Q: An exposed strand edge offers backbone hydrogen bonds, but a binder must compete with water for them while accommodating the greasy and charged side chains nearby. That is the problem this site on the minor tail protein poses for a 79-residue minibinder.

The target is: MANALYGKARQRFGNGEIDWVDDNVRAVLVDVADYTVAIDSHEFLSDIPSAAQVATTGNLTGKTNVLGVMDLDDFVFASVTGDPSEAIVFFKWTGSAATSPLISYHDTATGLPVTPNGGDVNIVIDSGSNKLFKL

The starting binder is: QSHPPPDSPEARARRRALLRNMAAYGQPPGRNVLMIGDDEDEPPVEVPEAVKENSPEGWAEFRRVIAEYRRDRREERAA

In silico complex, binder last:
Amino acid sequence: MANALYGKARQRFGNGEIDWVDDNVRAVLVDVADYTVAIDSHEFLSDIPSAAQVATTGNLTGKTNVLGVMDLDDFVFASVTGDPSEAIVFFKWTGSAATSPLISYHDTATGLPVTPNGGDVNIVIDSGSNKLFKL
Amino acid sequence: QSHPPPDSPEARARRRALLRNMAAYGQPPGRNVLMIGDDEDEPPVEVPEAVKENSPEGWAEFRRVIAEYRRDRREERAA
């Protein structure tokens, strides 16, 4: 599996419109039964139907960009219930889903698909050379 | 002799691979762990039988590996 940046996110990174380190970035746990990714046309959080959004974090911490390798602190989706989930999507939070750009779509990771059981879903970032993703 | 020092790059790589392989077996209730990242496949490491059985000993080992992995991450990121 390769990382899958949204095409519009590639555009925004290239134009300096997403600052991985200083912008508010969040993650959403996604049920793909209700969301089929269109990686080159989907652009905003509102492109993901509410029914597909199983759990969402607050602002993520510890974000770093070293030579285009993006990393962050491990994090948690707290107390998750609902349908089996098959993807995690990172996005820049602007205060509104309609203007919050999507960043990356991850559907191949150790432990996906995950079936919620009411407990936390703990996300650890891969410590290999590419971390979360490399531009 | 195949026991690298606990803080060596080899030991850290082994803990990363172990966590990845342990997470594939499932976890104790309320403790789902997913490893997300853009990395190459690694050869599997042997997962302790207690982990595969979801025993109390397996749960303790899972917690220990996670804690050690998170410490490795903090140290790497501070460097």

How do they meet?

A: The binder lays a strand alongside target N122 to D126, with its first and third helices on either side. All structures and binding outcomes here are computed predictions, untested by experiment.

Q: The start is our running best. If binder changes D38S and R73N were the only differences, would binding remain the same?

A: No, it is predicted to decrease. Loop residue D38 pairs its backbone with target K131 and L132, while R73, on the third helix, forms salt bridges with target D71 and D74. Asparagine cannot replace that charge, but the mutant has no reliable placement, and neither change is isolated.

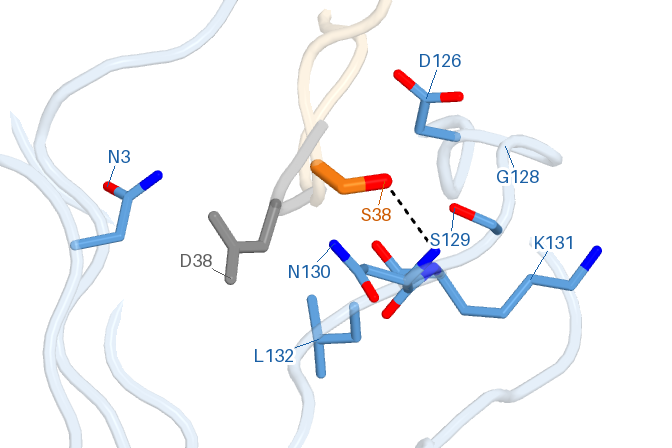
Binder D38S near target N130, K131 and L132, with the old side chain gray, the new one orange and target residues blue. Only one of the repeated predictions is pictured each time, with dashes for its possible hydrogen bonds; the text goes by what most predictions agree on, which may be fewer bonds.

Q: Would the R77L mutant be a stronger or a weaker candidate?

A: Weaker, the predictions suggest. R77, also on the third helix, pairs with target D71 and D73 and hydrogen-bonds to the backbone of target G62. Leucine's side chain can do neither, which probably explains the loss, though how this mutant sits is uncertain.

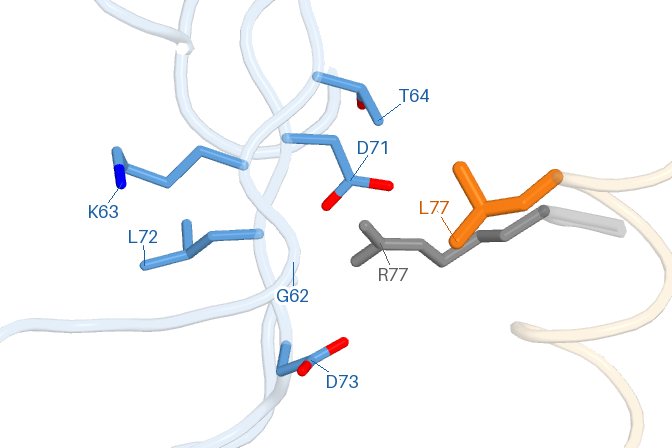
R77L laid onto the earlier design's pose, near target G62, D71 and D73.

Q: How does V33Q with Y69N stack up against the running best?

A: Far behind in predicted binding, with no dependable bound structure. Strand residue V33 and third-helix Y69 both rest against target V124, and Y69 hydrogen-bonds to the backbone of target I125 and S127. Polar amides presumably cover this patch poorly, but either change could be responsible.

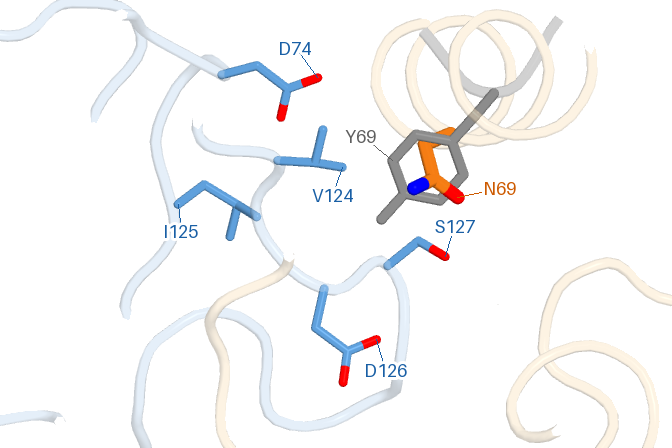
Y69N beside target V124, I125 and S127.

Q: Does the mutant with D38Y and R77Q bind less or more avidly?

A: Less avidly, as modelled. Glutamine lacks the charge R77 offers target D71 and D73, and tyrosine adds bulk to the loop beside target N130. Either might hurt, and the new contacts cannot be assigned with confidence.

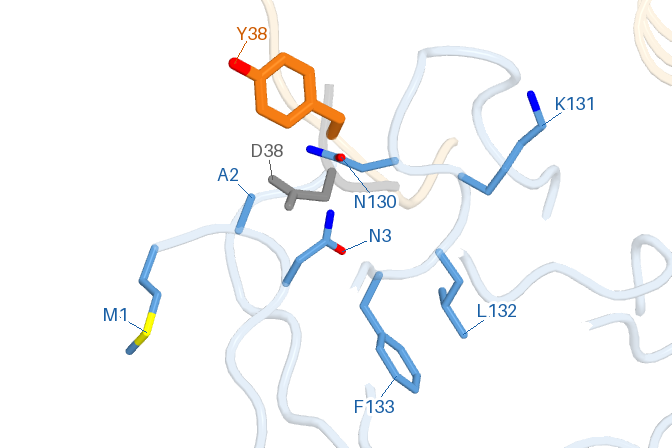
D38Y near target N3, N130 and K131.

Q: What consequence does D39P have?

A: Predicted binding becomes much stronger, making this the running best. D39 puts a negative charge beside target D126, whereas proline only grazes that residue. Hydrogen bonds appear from binder R16 to target S127, binder G37 to target N3, and binder E40 to target S129. Proline may hold the loop in a useful shape as well as relieving repulsion.

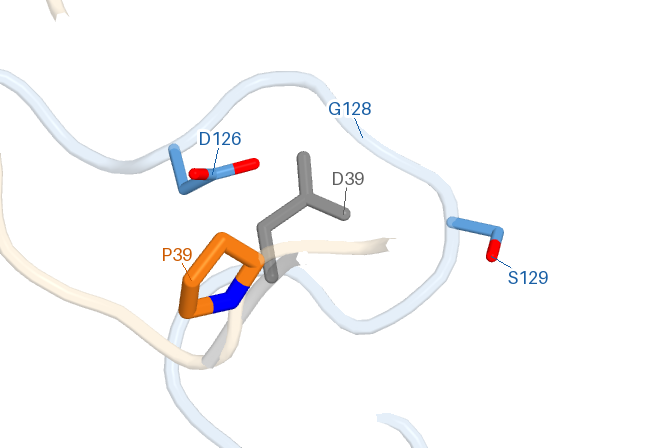
D39P beside target D126, G128 and S129.

Q: With P39 carried forward, what is the expected affinity change for Y69D plus R70G?

A: A large decrease, with the binding arrangement left uncertain. Aspartate removes the ring lying against target V124 and S127. R70 only skims target N122 and V124 in the running best, but glycine could loosen its helix, so both changes are suspects.

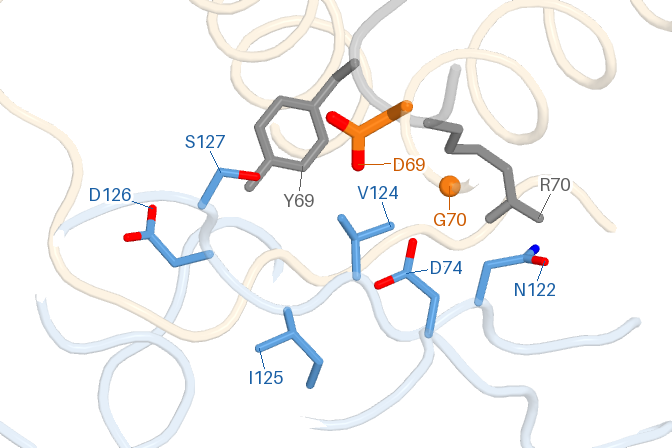
Y69D and R70G near target D74, N122, V124 and S127.

Q: If R16E were the only difference, would binding remain the same?

A: No, it is predicted to fall sharply. R16, on the first helix, hydrogen-bonds to target S127 and lies against target G128. The mutant cannot be placed reliably, but glutamate is shorter and plausibly repelled by nearby target D126.

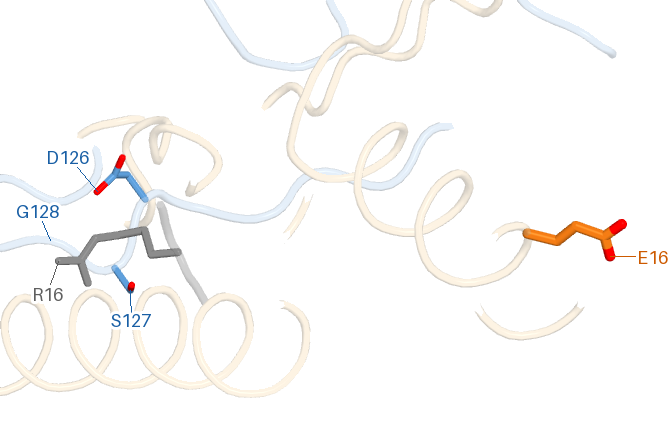
R16E laid onto the earlier design's pose, beside target D126, S127 and G128.

Q: Would R20E make a stronger or a weaker candidate?

A: Much weaker, by prediction. One helical turn from R16, R20 forms a salt bridge with target D126. Reversing its charge probably turns attraction into repulsion, and no trustworthy complex emerges.

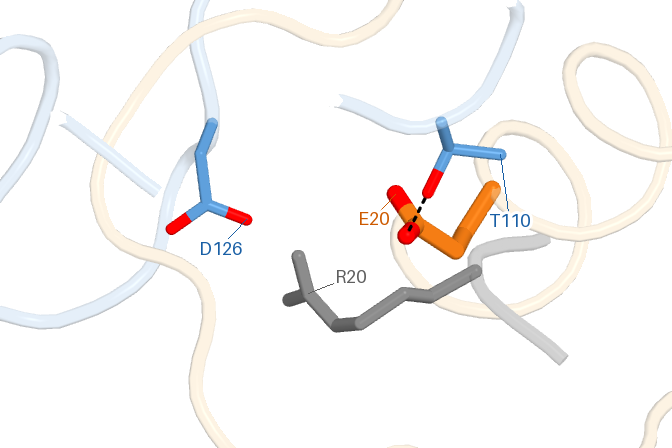
R20E near target T110 and D126.

Q: How does P39Q compare with the running best?

A: Far behind in modelled binding. Glutamine only brushes target T110 and D126, and backbone hydrogen bonds from binder G37 to target N3 and binder D38 to target N130 disappear. Since glutamine is also neutral, proline's advantage seems to involve its constrained backbone.

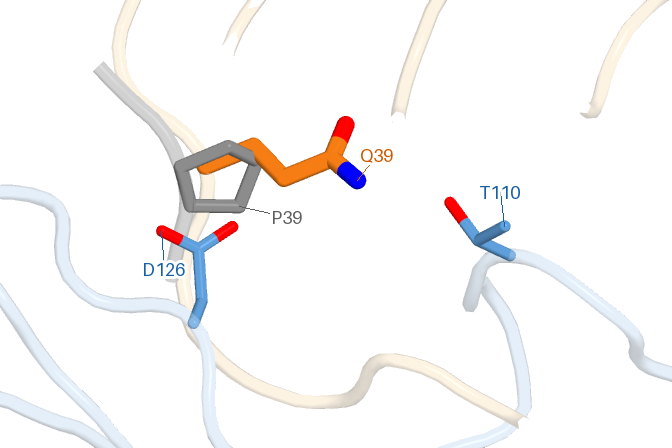
P39Q near target T110 and D126.

Q: Does I36F with Y69W bind less or more avidly?

A: Far less avidly, the predictions say. Strand residue I36 nestles among target I88, F90, I123, I125 and L132, while Y69 hydrogen-bonds to the target backbone. Phenylalanine may crowd the pocket, and tryptophan lacks tyrosine's hydroxyl. With paired changes and no settled structure, both explanations remain tentative.

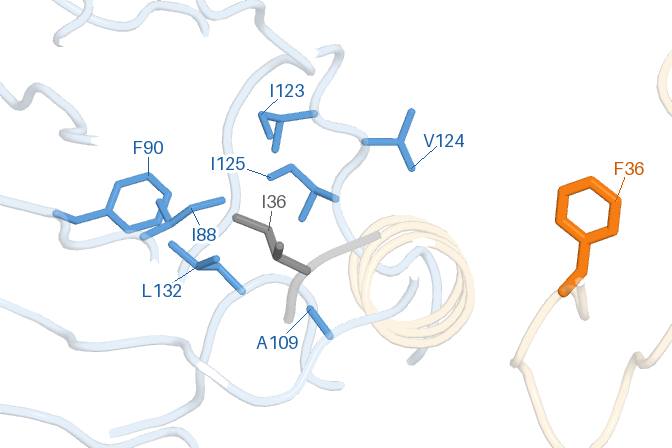
I36F laid onto the earlier design's pose, among target I88, F90, I123 and L132.

Q: What do D38S and E40Q together do to binding?

A: It becomes much weaker in the prediction. S38 keeps the backbone pairing with target K131 but loses hydrogen bonds to target N130 and L132. Further along the loop, Q40 gives up the hydrogen bonding to target S129. The loop appears less well anchored at both positions.

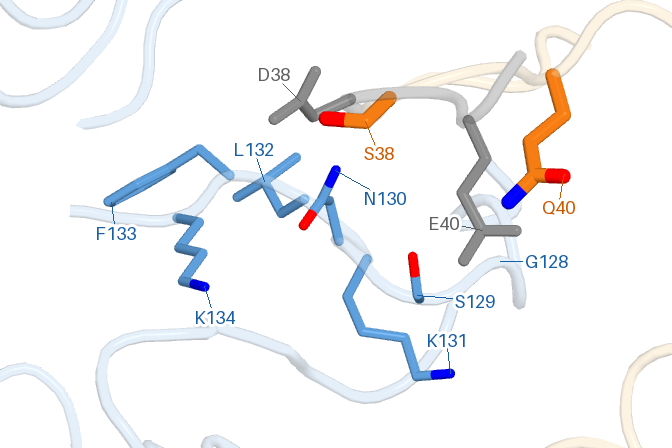
D38S and E40Q beside target S129, N130, K131 and L132.

Q: What affinity change is expected for R31F with I66L?

A: An increase, and both join the running best. Loop position 31 has no lasting target contact before or after, and third-helix L66 gains only a glancing one with target V124. Binder G30 gains a backbone hydrogen bond to target N117, but other contacts go, so the interface offers no clear explanation.

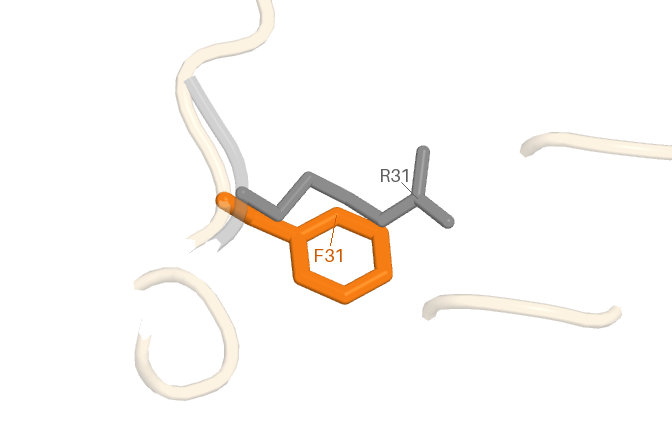
R31F, with no target residue close enough to draw.

Q: If E40N were the only difference from this running best, would binding stay the same?

A: No, it is expected to decrease. E40 hydrogen-bonds to target S129, while asparagine makes no persistent contact. Losing the carboxylate, a good hydrogen-bond acceptor, may be the cause, although contacts shift elsewhere too.

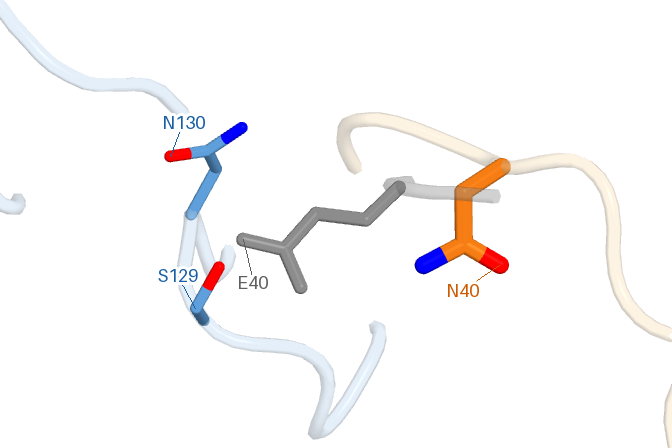
E40N near target S129 and N130.

Q: Would E40D with R73E be a stronger or a weaker candidate?

A: Much weaker, as computed. D40 still reaches the backbone of target S129, but E73 loses the salt bridges to target D71 and D74 and the hydrogen bond to target L72. An acid facing acids is the likelier culprit, though this mutant does not isolate it.

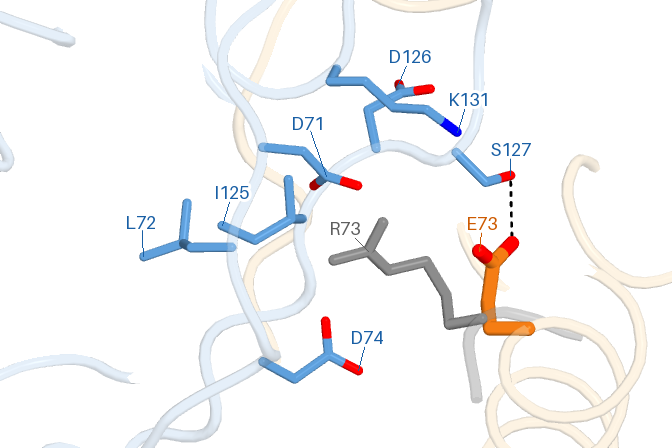
R73E near target D71, L72, D74 and S127.

Q: How does R73K stack up?

A: Behind the running best in predicted binding. Lysine keeps the salt bridge with target D74 and finds the backbone of target I125, but lets go of target D71 and L72. Charge alone seems insufficient, since arginine's broad guanidinium group can span partners that lysine's amine cannot.

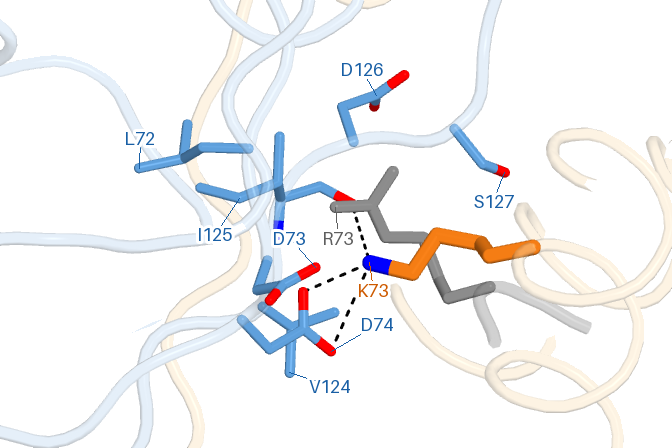
R73K near target L72, D74 and I125.

Q: Does the mutant with G30L and D38H bind less or more avidly?

A: Far less avidly, by prediction. Loop residue L30 loses glycine's backbone hydrogen bond to target N117, perhaps because leucine allows fewer backbone shapes. H38 still touches target N130 but no longer hydrogen-bonds to it or to target K131. Either loss could matter.

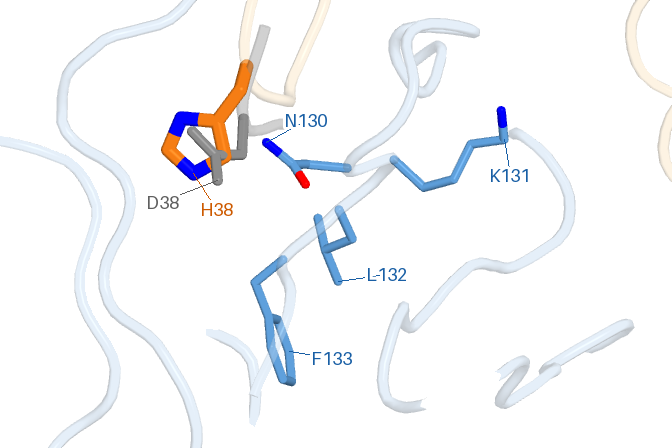
D38H beside target N130, K131 and L132.

Q: What consequence do A23I and D38V have?

A: Modelled binding becomes stronger, and both are carried forward. On the first helix, A23 scarcely reaches target T110, whereas the larger isoleucine settles against it. V38 gives up hydrogen bonding to target N130 but still touches it and keeps the backbone pairing with target K131. Better packing may outweigh the lost bonds, though the credit cannot be divided.

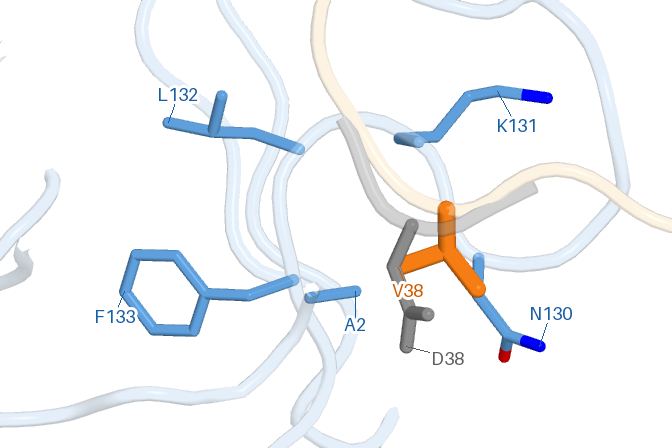
D38V beside target N130, K131 and L132.

Q: What is the expected affinity change for L34M with R77Y?

A: A decrease. M34 keeps the strand pairing and leucine's contacts around target L112, V114 and I123, adding target I88. Y77 trades the salt bridges to target D71 and D73 and the hydrogen bond to target G62 for contact with target T64. That looks like the costlier change, consistent with R77L.

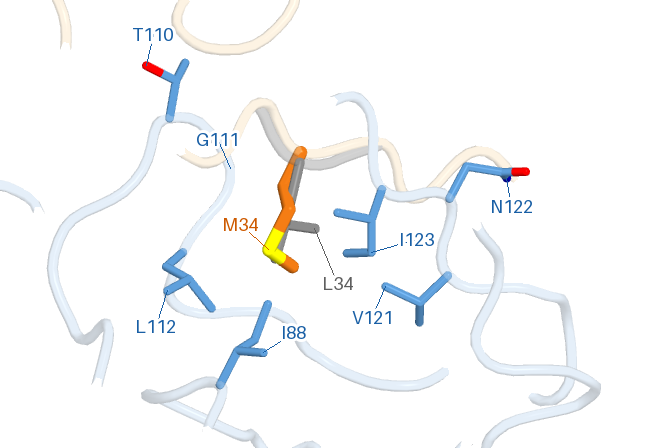
L34M among target I88, L112 and I123.

Q: Which design ranks best overall?

A: The one carrying A23I, R31F, D38V, D39P and I66L. It is predicted to bind far better than the start, with a confidently modelled interface.

Its sequence is: QSHPPPDSPEARARRRALLRNMIAYGQPPGFNVLMIGVPEDEPPVEVPEAVKENSPEGWAEFRRVLAEYRRDRREERAA

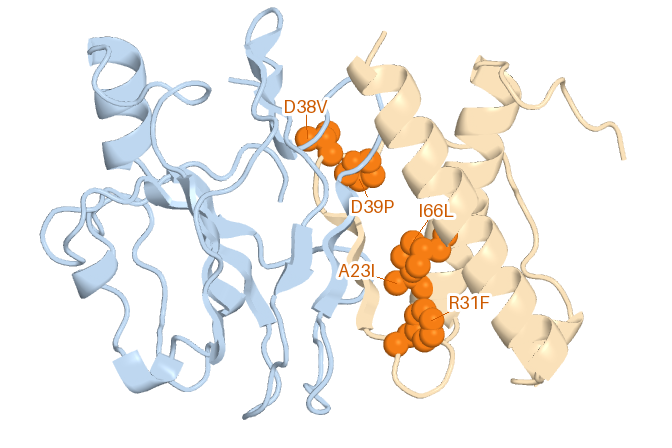
The whole final complex, target pale blue and binder pale orange, with side chains that differ from the start as orange spheres.

Q: What does this target want from a binder?

A: The predictions favor a strand paired with target N122 to D126, with aliphatic binder residues L34 and I36 filling the adjoining hydrophobic surface and Y69 covering target V124 while hydrogen-bonding to the backbone. They favor arginines facing the acids: binder R16 and R20 at target D126, and binder R73 and R77 at target D71, D73 and D74. In the binder's loop, they favor proline at 39 and glutamate at 40. I23 with V38, and F31 with L66, are supported only as pairs.

They disfavor acids at binder positions 16 and 20, an uncharged residue at 77, and even lysine at 73. Replacing Y69 or enlarging I36 also looks risky, though that evidence comes only from combined changes.